The target is a DUF3168 domain-containing protein from Pseudomonadota. Its binding site is a face of beta strands bordered by loops, with a mixture of aromatic, polar and charged side chains.

Target sequence: MSFETTAQQIVYYALNGNLSAPVYDDVAVLPDGQPMSGFPYVVIGNDTHRPFDTDDTVGSSSTVTIHVWSKYPGFKECKSIMGEIYDLLNRASLTKAGFNVVDCLWEYSDTSTDPDGETRHGVTRYRLTIQET

The starting design is a helical minibinder of 77 residues: SSREYYSVARDIYRTLRISGIPGYAEFIEMFEEFLEKHEDELPSREELEELLEEVKRRDKGYMSWAIQMLEYVLEND

Co-folded model of the target and the binder:
């Protein structure tokens, strides 16, 4: 199993069913211009990967971007969900069969208001260090 | 890498598209053209930098999240 699918799956399984909002991975979201039903929601976005090999192990230093959308007035709901993601991922003991998840660390977060003046958009990024066992 | 350049552009495009917000229309077109151009030939660093500069030029204060995503991939390559 490649590190590309592994990092995304680790994040998805850590969040799905554990947030105040539904979580969609890249496969579950349609890019054809149809709006997502119901706010708030969370989408797992792009990822990056760099080798993180040791003398004895094959590993990856990967990032995963996560998007949050909310229509609650102001940033309270958006930031609350961003905080839930942080609590579930930052320095968390994450698992995946066949891999050792050495670390998962928060790297970046920001919030903004979309052009409609109503929709709040949060973007956050986490770095995972993963080794094959 | 050029795969990550394509991937970040696709994530931004998808994000703009699923939002359903009309104010993103010109950026939806911009990213759609970029992705179509690079469907069979992954984008170079220079091509992603050109996309970033065009986004900055047209941004009216709504694209800071996308600008950060593009800058991150370029800076960490």
């Amino acid at each position: 199993m490649s590190f590309e699918t592994t990092a995304q799956q680790i994040v998805y399984y850590a969040l799905n069913g554990n947030l105040s909002a539904p979580v969609y991975d890249d496969v579950a979201v349609l890019p054809d211009g149809q709006p997502m039903s119901g706010f708030p929601y969370v989408v797992i976005g792009n990822d990056t990967h760099r080798p993180f090999d040791t003398d004895d192990t094959v590993g990856s230093s990967s990032t995963v971007t996560i998007h949050v959308w909310s229509k609650y007035p102001g940033f309270k709901e958006c930031k609350s969900i961003m905080g839930e993601i942080y609590d579930l991922l930052n320095r968390a003991s994450l698992t995946k069969a066949g891999f050792n998840v050495v670390d998962c660390l928060w790297e970046y977060s920001d919030t903004s208001t979309d052009p409609d003046g109503e929709t709040r958009h949060g973007v956050t990024r986490y770095r995972l260090t993963i080794q094959e066992t | 890498s050029s795969r990550e350049y394509y991937s970040v552009a696709r994530d931004i495009y998808r994000t703009l598209r699923i939002s359903g917000i009309p104010g993103y229309a010109e950026f939806i077109e911009m990213f759609e053209e970029f992705l179509e151009k690079h469907e069979d030939e992954l984008p170079s660093r220079e091509e992603l930098e050109e996309l970033l500069e065009e986004v900055k030029r047209r941004d009216k204060g709504y694209m800071s999240w996308a600008i950060q995503m593009l800058e991150y991939v370029l800076e960490n390559d």

All structures and outcomes here come from computation, and none has been measured. Binder helix 1 lies against target Asn46, His67 and Trp69, while helix 4 crosses the strands near target Tyr108 and Arg125. Every change is made in the binder, and each mutant is compared with the current lead, the best design so far.

## Mutant 1: Asn76Asp

Asn76, at the end of helix 4, hydrogen-bonds through its backbone to target Arg50. With aspartate here, the mutant ranks about the same and is not kept. Asp76 forms a salt bridge with that arginine, but an ion pair may only just repay the cost of shedding water.

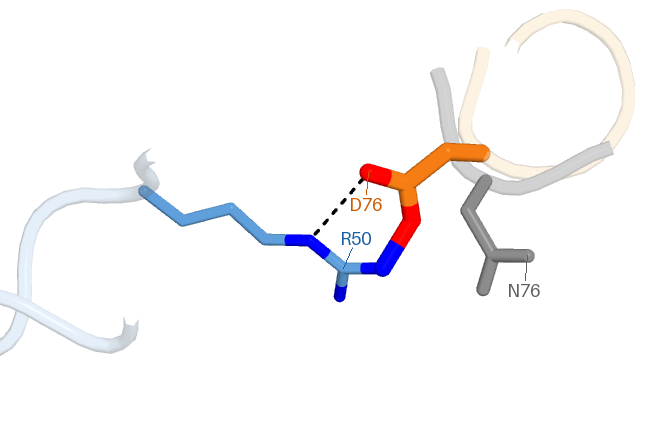
Asn76Asp beside target Arg50, with the old side chain in gray, the new one in orange and the target in blue. Here and below, any dashes link polar atoms that lie close in one sampled model; the text goes by what most predictions agree on, which may be fewer bonds.

## Mutant 2: Asp11Glu/Arg17Tyr

In helix 1, Asp11 rests against target Gly45, Asn46 and His67, hydrogen-bonding to the Asn46 backbone and to His67. Binder Arg17 bonds to the backbone of target Asp32. The mutant is a poorer predicted binder, and the model cannot place it reliably. A longer glutamate may overshoot the aspartate's partners, although either change could be responsible.

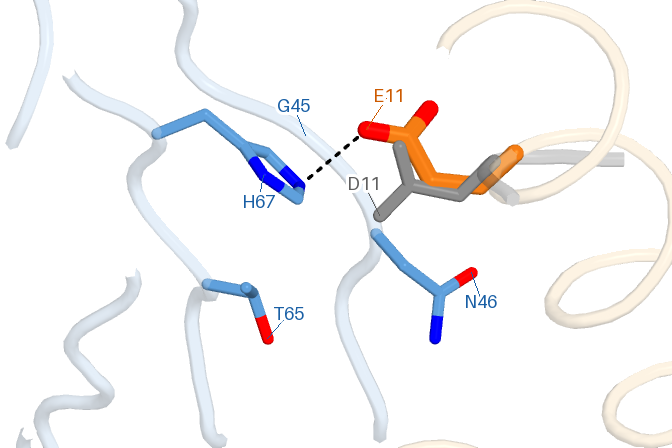
Asp11Glu with target Gly45, Asn46, Thr65 and His67.

## Mutant 3: Arg14Lys/Leu42Pro/Tyr72Arg

Arg14 in helix 1 pairs with target Asp26, while binder Leu42, in a loop, has no lasting contact. Tyr72 in helix 4 lies against target Thr63 and Arg125 and hydrogen-bonds to Glu107 and Arg127. This combination ranks worse, and its binding mode is uncertain. The target's arginines might repel Arg72, or proline might strain the binder's fold.

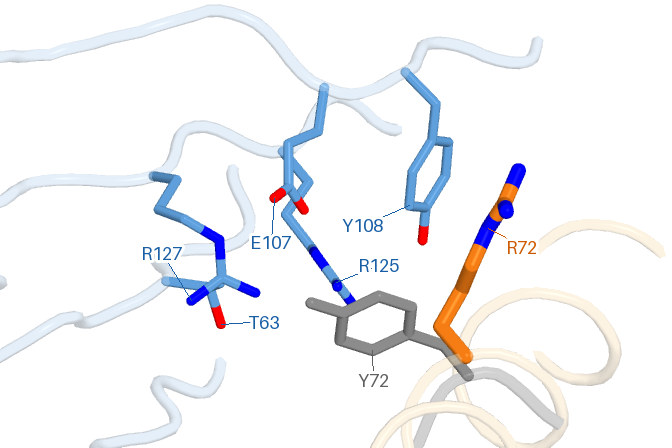
Tyr72Arg among target Thr63, Glu107, Arg125 and Arg127.

## Mutant 4: Tyr72Phe

This change removes only the hydroxyl through which Tyr72 bonds to target Glu107 and Arg127. Predicted affinity is higher, and the mutant becomes the current lead. The ring still rests on target Thr63 and Arg125. Ring packing seems to be what counts, and the hydroxyl may cost more to desolvate and accommodate than its bonds return.

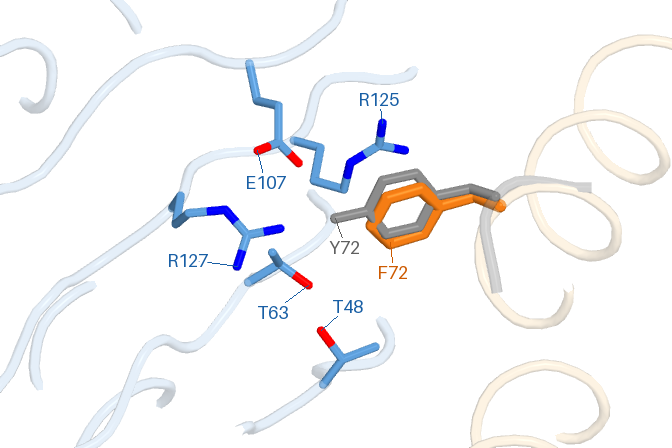
Tyr72Phe with target Thr63, Glu107, Arg125 and Arg127.

## Mutant 5: Glu4Gln/Phe72Tyr

Glu4, early in helix 1, touches target Thr48 and bonds to the backbone of target His49. Binder Phe72 sits on target Thr63 and Arg125. By the model, this mutant is less likely to bind. Gln4 keeps the glutamate's contacts and Tyr72 regains its hydrogen bonds, while binder Asp11 loses its packing against target His67. The previous comparison makes the hydroxyl the likelier cause.

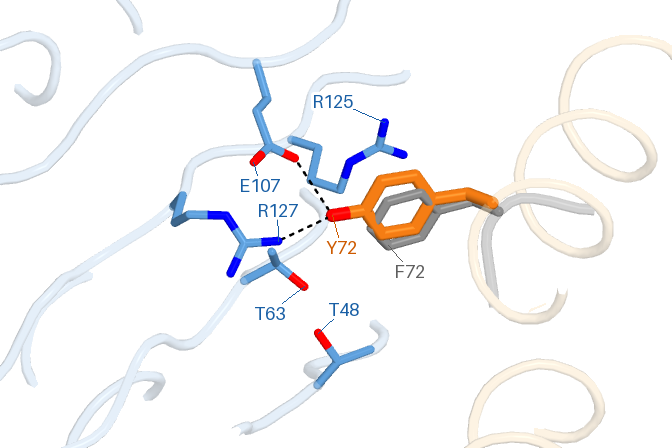
Phe72Tyr with target Thr63, Glu107, Arg125 and Arg127.

## Mutant 6: Glu47Asp

Glu47 in helix 3 has no persistent contact with the target. Predicted affinity is essentially unchanged, so the current lead stays. Asp47 finds no partner either, and shortening an acid away from the interface probably matters little.

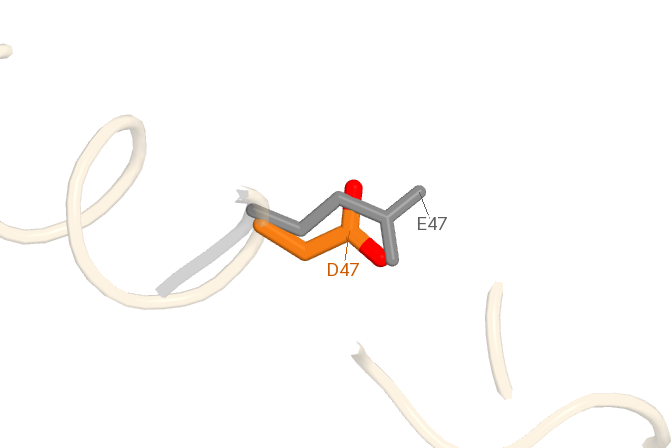
Glu47Asp, with no target residue near enough to draw.

## Mutant 7: Asp77Glu

Asp77, the binder's last residue, only grazes target Arg50. The mutant ranks level with the current lead and is set aside. Glu77 makes a backbone hydrogen bond to that arginine, which may be worth little at a mobile chain end.

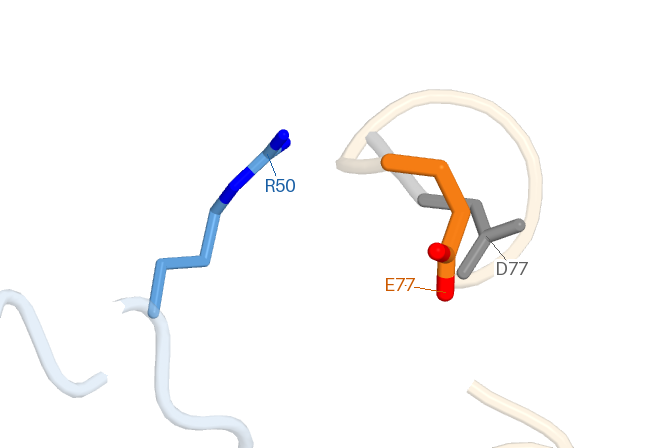
Asp77Glu near target Arg50.

## Mutant 8: Gln68Lys

Gln68 in helix 4 leans on target Tyr108. Lysine gives a better predicted binder and is carried forward. It keeps that packing, adds a hydrogen bond to the tyrosine and forms a salt bridge with target Asp110. Lysine plausibly suits this spot because its methylene groups can lie along the ring while its amine reaches the acid.

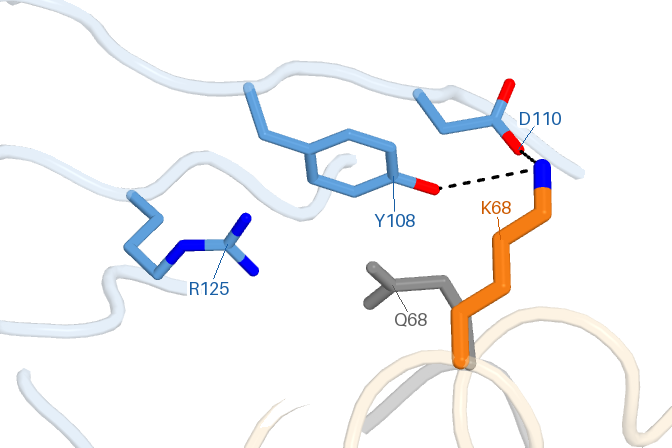
Gln68Lys with target Tyr108, Asp110 and Arg125.

## Mutant 9: Phe72Tyr

The hydroxyl returns, this time alone, to the ring that contacts target Thr63 and Arg125. The mutant ranks far worse. Tyr72 holds on to target Arg125 only, without its earlier hydrogen bonds, and binder Glu4 and Asp11 lose contacts too. A poorly accommodated hydroxyl may shift the whole binder.

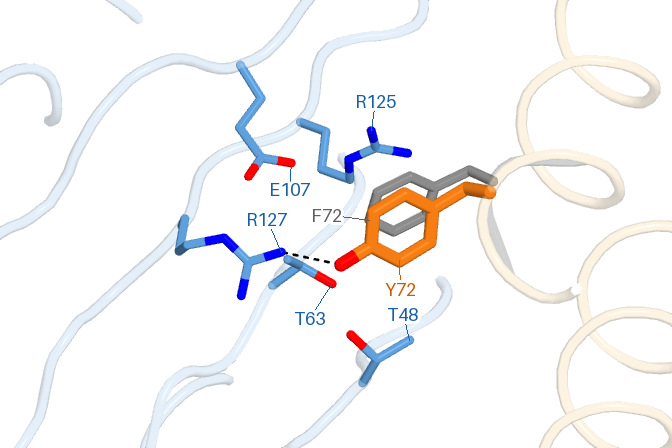
Phe72Tyr beside target Thr48, Thr63 and Arg125.

## Mutant 10: Arg14Ile/Ile18Leu/Phe72Glu

In the current lead, Arg14 merely brushes target Asp26 and Ala28. Ile18, also in helix 1, packs against target Leu30 and Tyr41 and shares a backbone hydrogen bond with target Met36. Binder Phe72 covers target Thr63 and Arg125. Predicted affinity is far lower, and no dependable complex emerges. Trading the ring for a charge is a plausible cause, but the helix 1 changes may contribute.

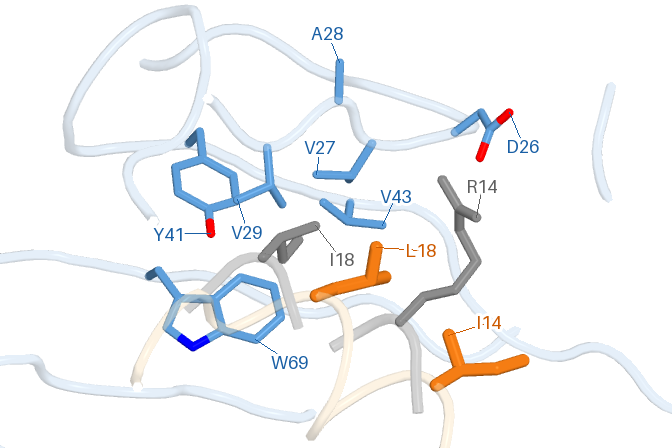
Arg14Ile and Ile18Leu with target Asp26, Ala28, Tyr41 and Trp69.

## Mutant 11: Lys68Glu

This change reverses the charge of Lys68, which engages target Tyr108 and Asp110. The result is a poorer predicted binder. Glu68 still touches the tyrosine but no longer hydrogen-bonds to it, and its salt bridge goes to target Arg125. Since lysine outranks both glutamine and glutamate, the patch appears to prefer a positive charge, perhaps because of the nearby aspartate.

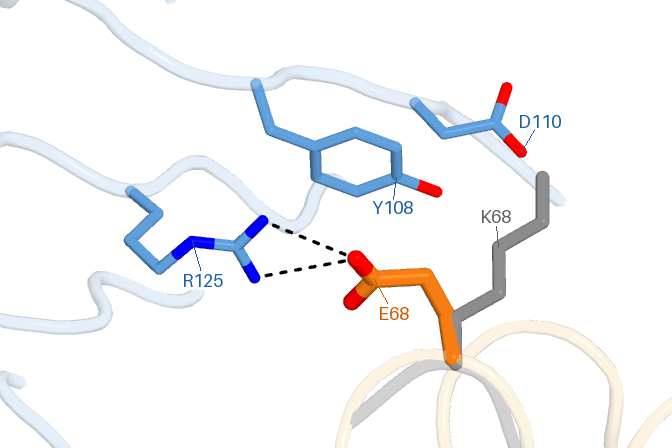
Lys68Glu with target Tyr108, Asp110 and Arg125.

## Mutant 12: Asp11Gln/Ile18Arg/Phe72Tyr

Asp11 bonds to target Asn46 and His67, close to the like charge of target Asp26. Binder Ile18 contacts target Leu30, Met36 and Tyr41, and binder Phe72 meets target Thr63 and Arg125. The model finds this mutant far less likely to bind and gives it no trustworthy placement. Tyr72 is already harmful alone, so the other changes cannot be judged.

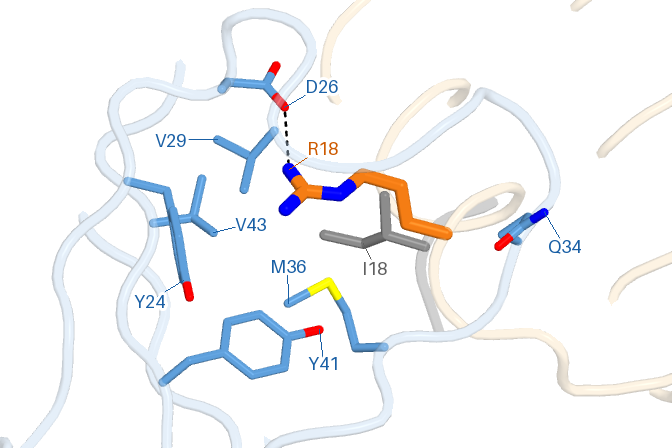
Ile18Arg among target Asp26, Val29, Met36 and Tyr41.

## Mutant 13: Ser19Met

Ser19, in the loop after helix 1, makes only glancing contact with target Pro35. With methionine, predicted affinity is far lower. Met19 reaches target Trp69 and Asp114, and helix 4 gains packing, but binder Glu4, Val8 and Asp11 all lose contacts. Fitting methionine here may lever helix 1 away from the strands.

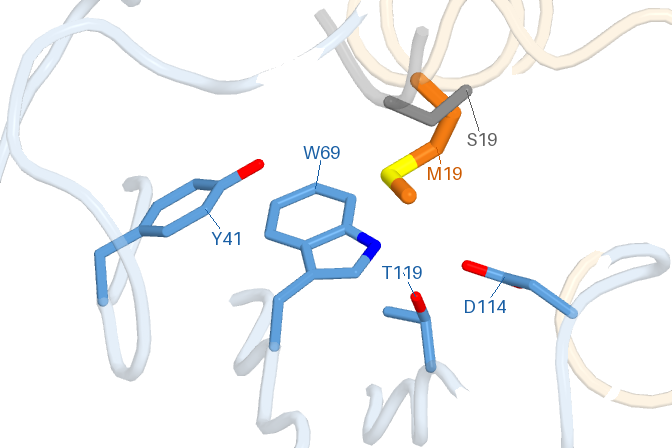
Ser19Met with target Tyr41, Trp69, Asp114 and Thr119.

## Mutant 14: Arg17Ile

Arg17 in helix 1 now forms a salt bridge with target Asp32. The mutant is a far poorer predicted binder. Ile17 has no stable partner, and binder Glu4 and Val8 lose contacts while Phe72 trades target Thr63 for Glu107. The long, charged arginine probably tethers the helix to this target loop, which isoleucine cannot do.

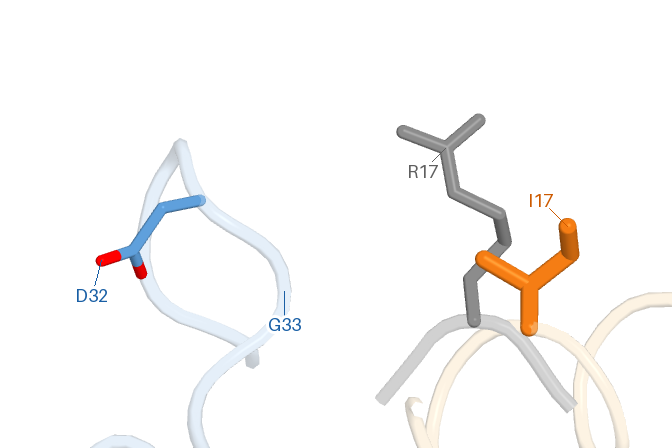
Arg17Ile beside target Asp32 and Gly33.

## Mutant 15: Ser7Asn/Thr15Ser/Ile21Asn

In helix 1, Ser7 skims target Asn46 and Thr15 rests on target Trp69. Binder Ile21 lies along the target loop at Asp114, Pro115 and Asp116. The mutant ranks better, and all three changes enter the current lead.

Asn7 and Ser15 keep their predecessors' contacts, and Asn21 retains target Pro115 and Asp116. Binder Ser19 gains a hydrogen bond to target Asp114, while binder Arg3 loses a salt bridge to target Glu4. A polar residue may suit the acidic loop better than isoleucine, but no single change can take the credit.

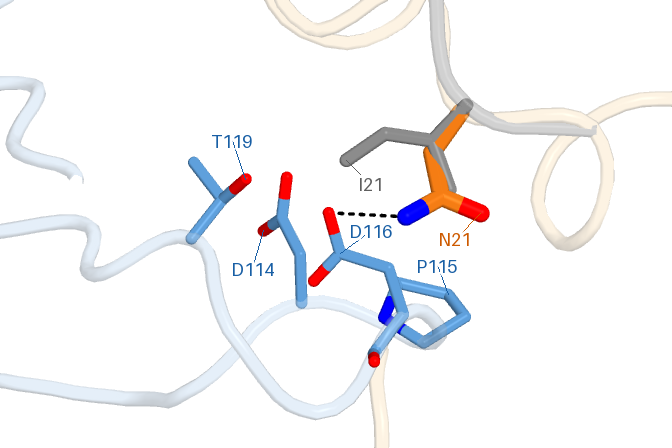
Ile21Asn against target Asp114, Pro115, Asp116 and Thr119.

## Mutant 16: Ser19His/Asn76Asp

Ser19 now touches target Trp69 and bonds to target Asp114. Binder Asn76 hydrogen-bonds to target Thr48, Arg127 and, through its backbone, Arg50. This pair is more likely to bind, by the model, and both changes are kept.

His19 nestles against target Phe39 and Trp69 and hydrogen-bonds to target Tyr41. Binder Asp76 keeps the threonine bond and forms salt bridges with both arginines, although binder Lys68 loses its bridge to target Asp110. A flat, polar ring may fit the aromatic cluster as methionine does not. Asn76Asp alone is neutral in the starting design, which hints at a role for His19, but the background has since changed.

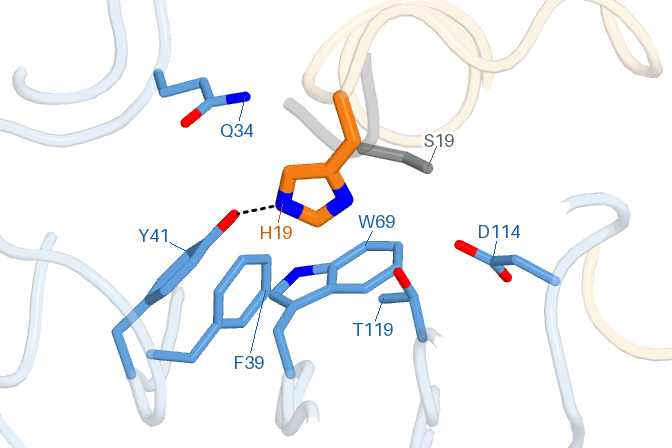
Ser19His with target Phe39, Tyr41, Trp69 and Asp114.

## Mutant 17: Arg14His/Asn21His

Arg14 forms a salt bridge with target Asp26, and binder Asn21 touches target Asp116. With two histidines, predicted affinity is lower. His14 loses hold of the target, His21 adds contact with target Pro115, and binder His19 switches its hydrogen bond from target Tyr41 to Asp114. Either the lost ion pair or the rearranged loop contacts could explain the drop.

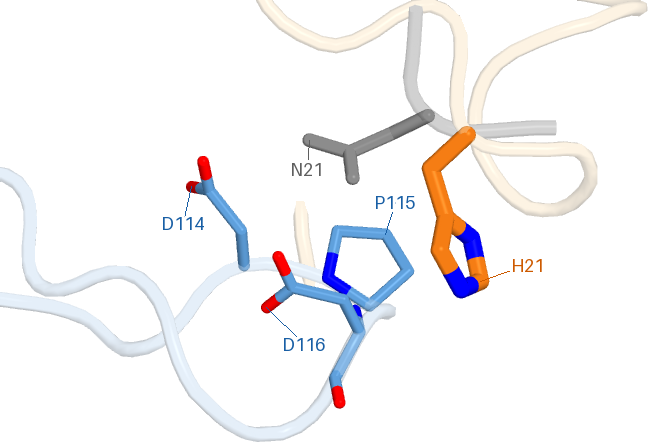
Asn21His beside target Asp114, Pro115 and Asp116.

## Mutant 18: Val73Ala

Val73 in helix 4 is only lightly in contact with target Asn46 and Thr48. The alanine mutant ranks far worse. Ala73 makes no lasting contact, but so small a loss does not explain the result. Valine may support the packing of the binder's own helices.

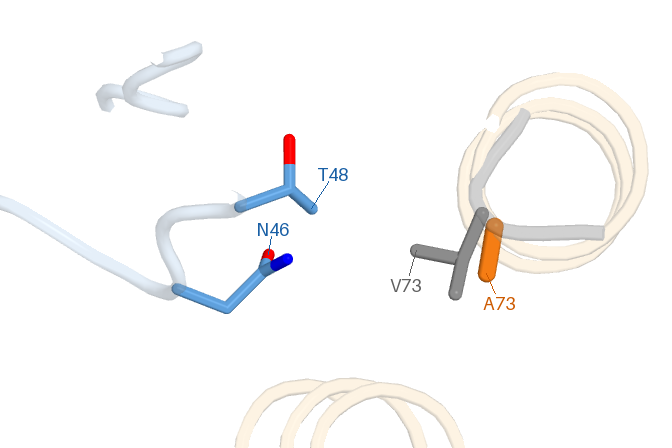
Val73Ala near target Asn46 and Thr48.

## The final design and the target's preferences

Mutant 16 is the overall best and ranks far better than the start. It carries Ser7Asn/Thr15Ser/Ser19His/Ile21Asn/Gln68Lys/Tyr72Phe/Asn76Asp, and its interface is predicted with confidence.

Final sequence: SSREYYNVARDIYRSLRIHGNPGYAEFIEMFEEFLEKHEDELPSREELEELLEEVKRRDKGYMSWAIKMLEFVLEDD

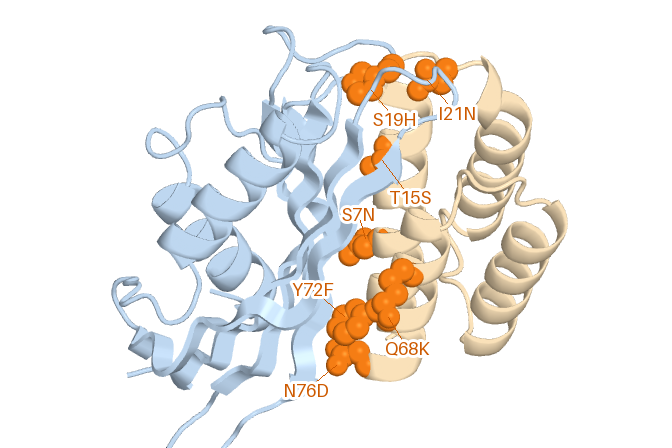
The whole final complex, with the target in pale blue, the binder in pale orange and side chains that differ from the start as orange spheres.

On helix 4, the predictions favor phenylalanine at 72 against target Thr63 and Arg125, lysine at 68 beside target Tyr108, and valine over alanine at 73. On helix 1, they favor arginine at 17, although its link to target Asp32 is absent from the final model. Single changes support each of these preferences.

Combined changes give more tentative support to a short acid at 11 for target Asn46 and His67, arginine at 14 for target Asp26, and isoleucine at 18 and histidine at 19 for the aromatic cluster around target Trp69. The same holds for a small polar residue at 21 and an acid at 76 facing target Arg50 and Arg127. Binder Tyr24, Tyr62, Trp65 and Met69 supply further packing but remain untested.

The predictions disfavor a hydroxyl on the ring at 72, an acid at 68 and methionine at 19. They also suggest avoiding changes that gain a local contact while loosening binder Glu4, Val8 and Asp11 from the target's strands.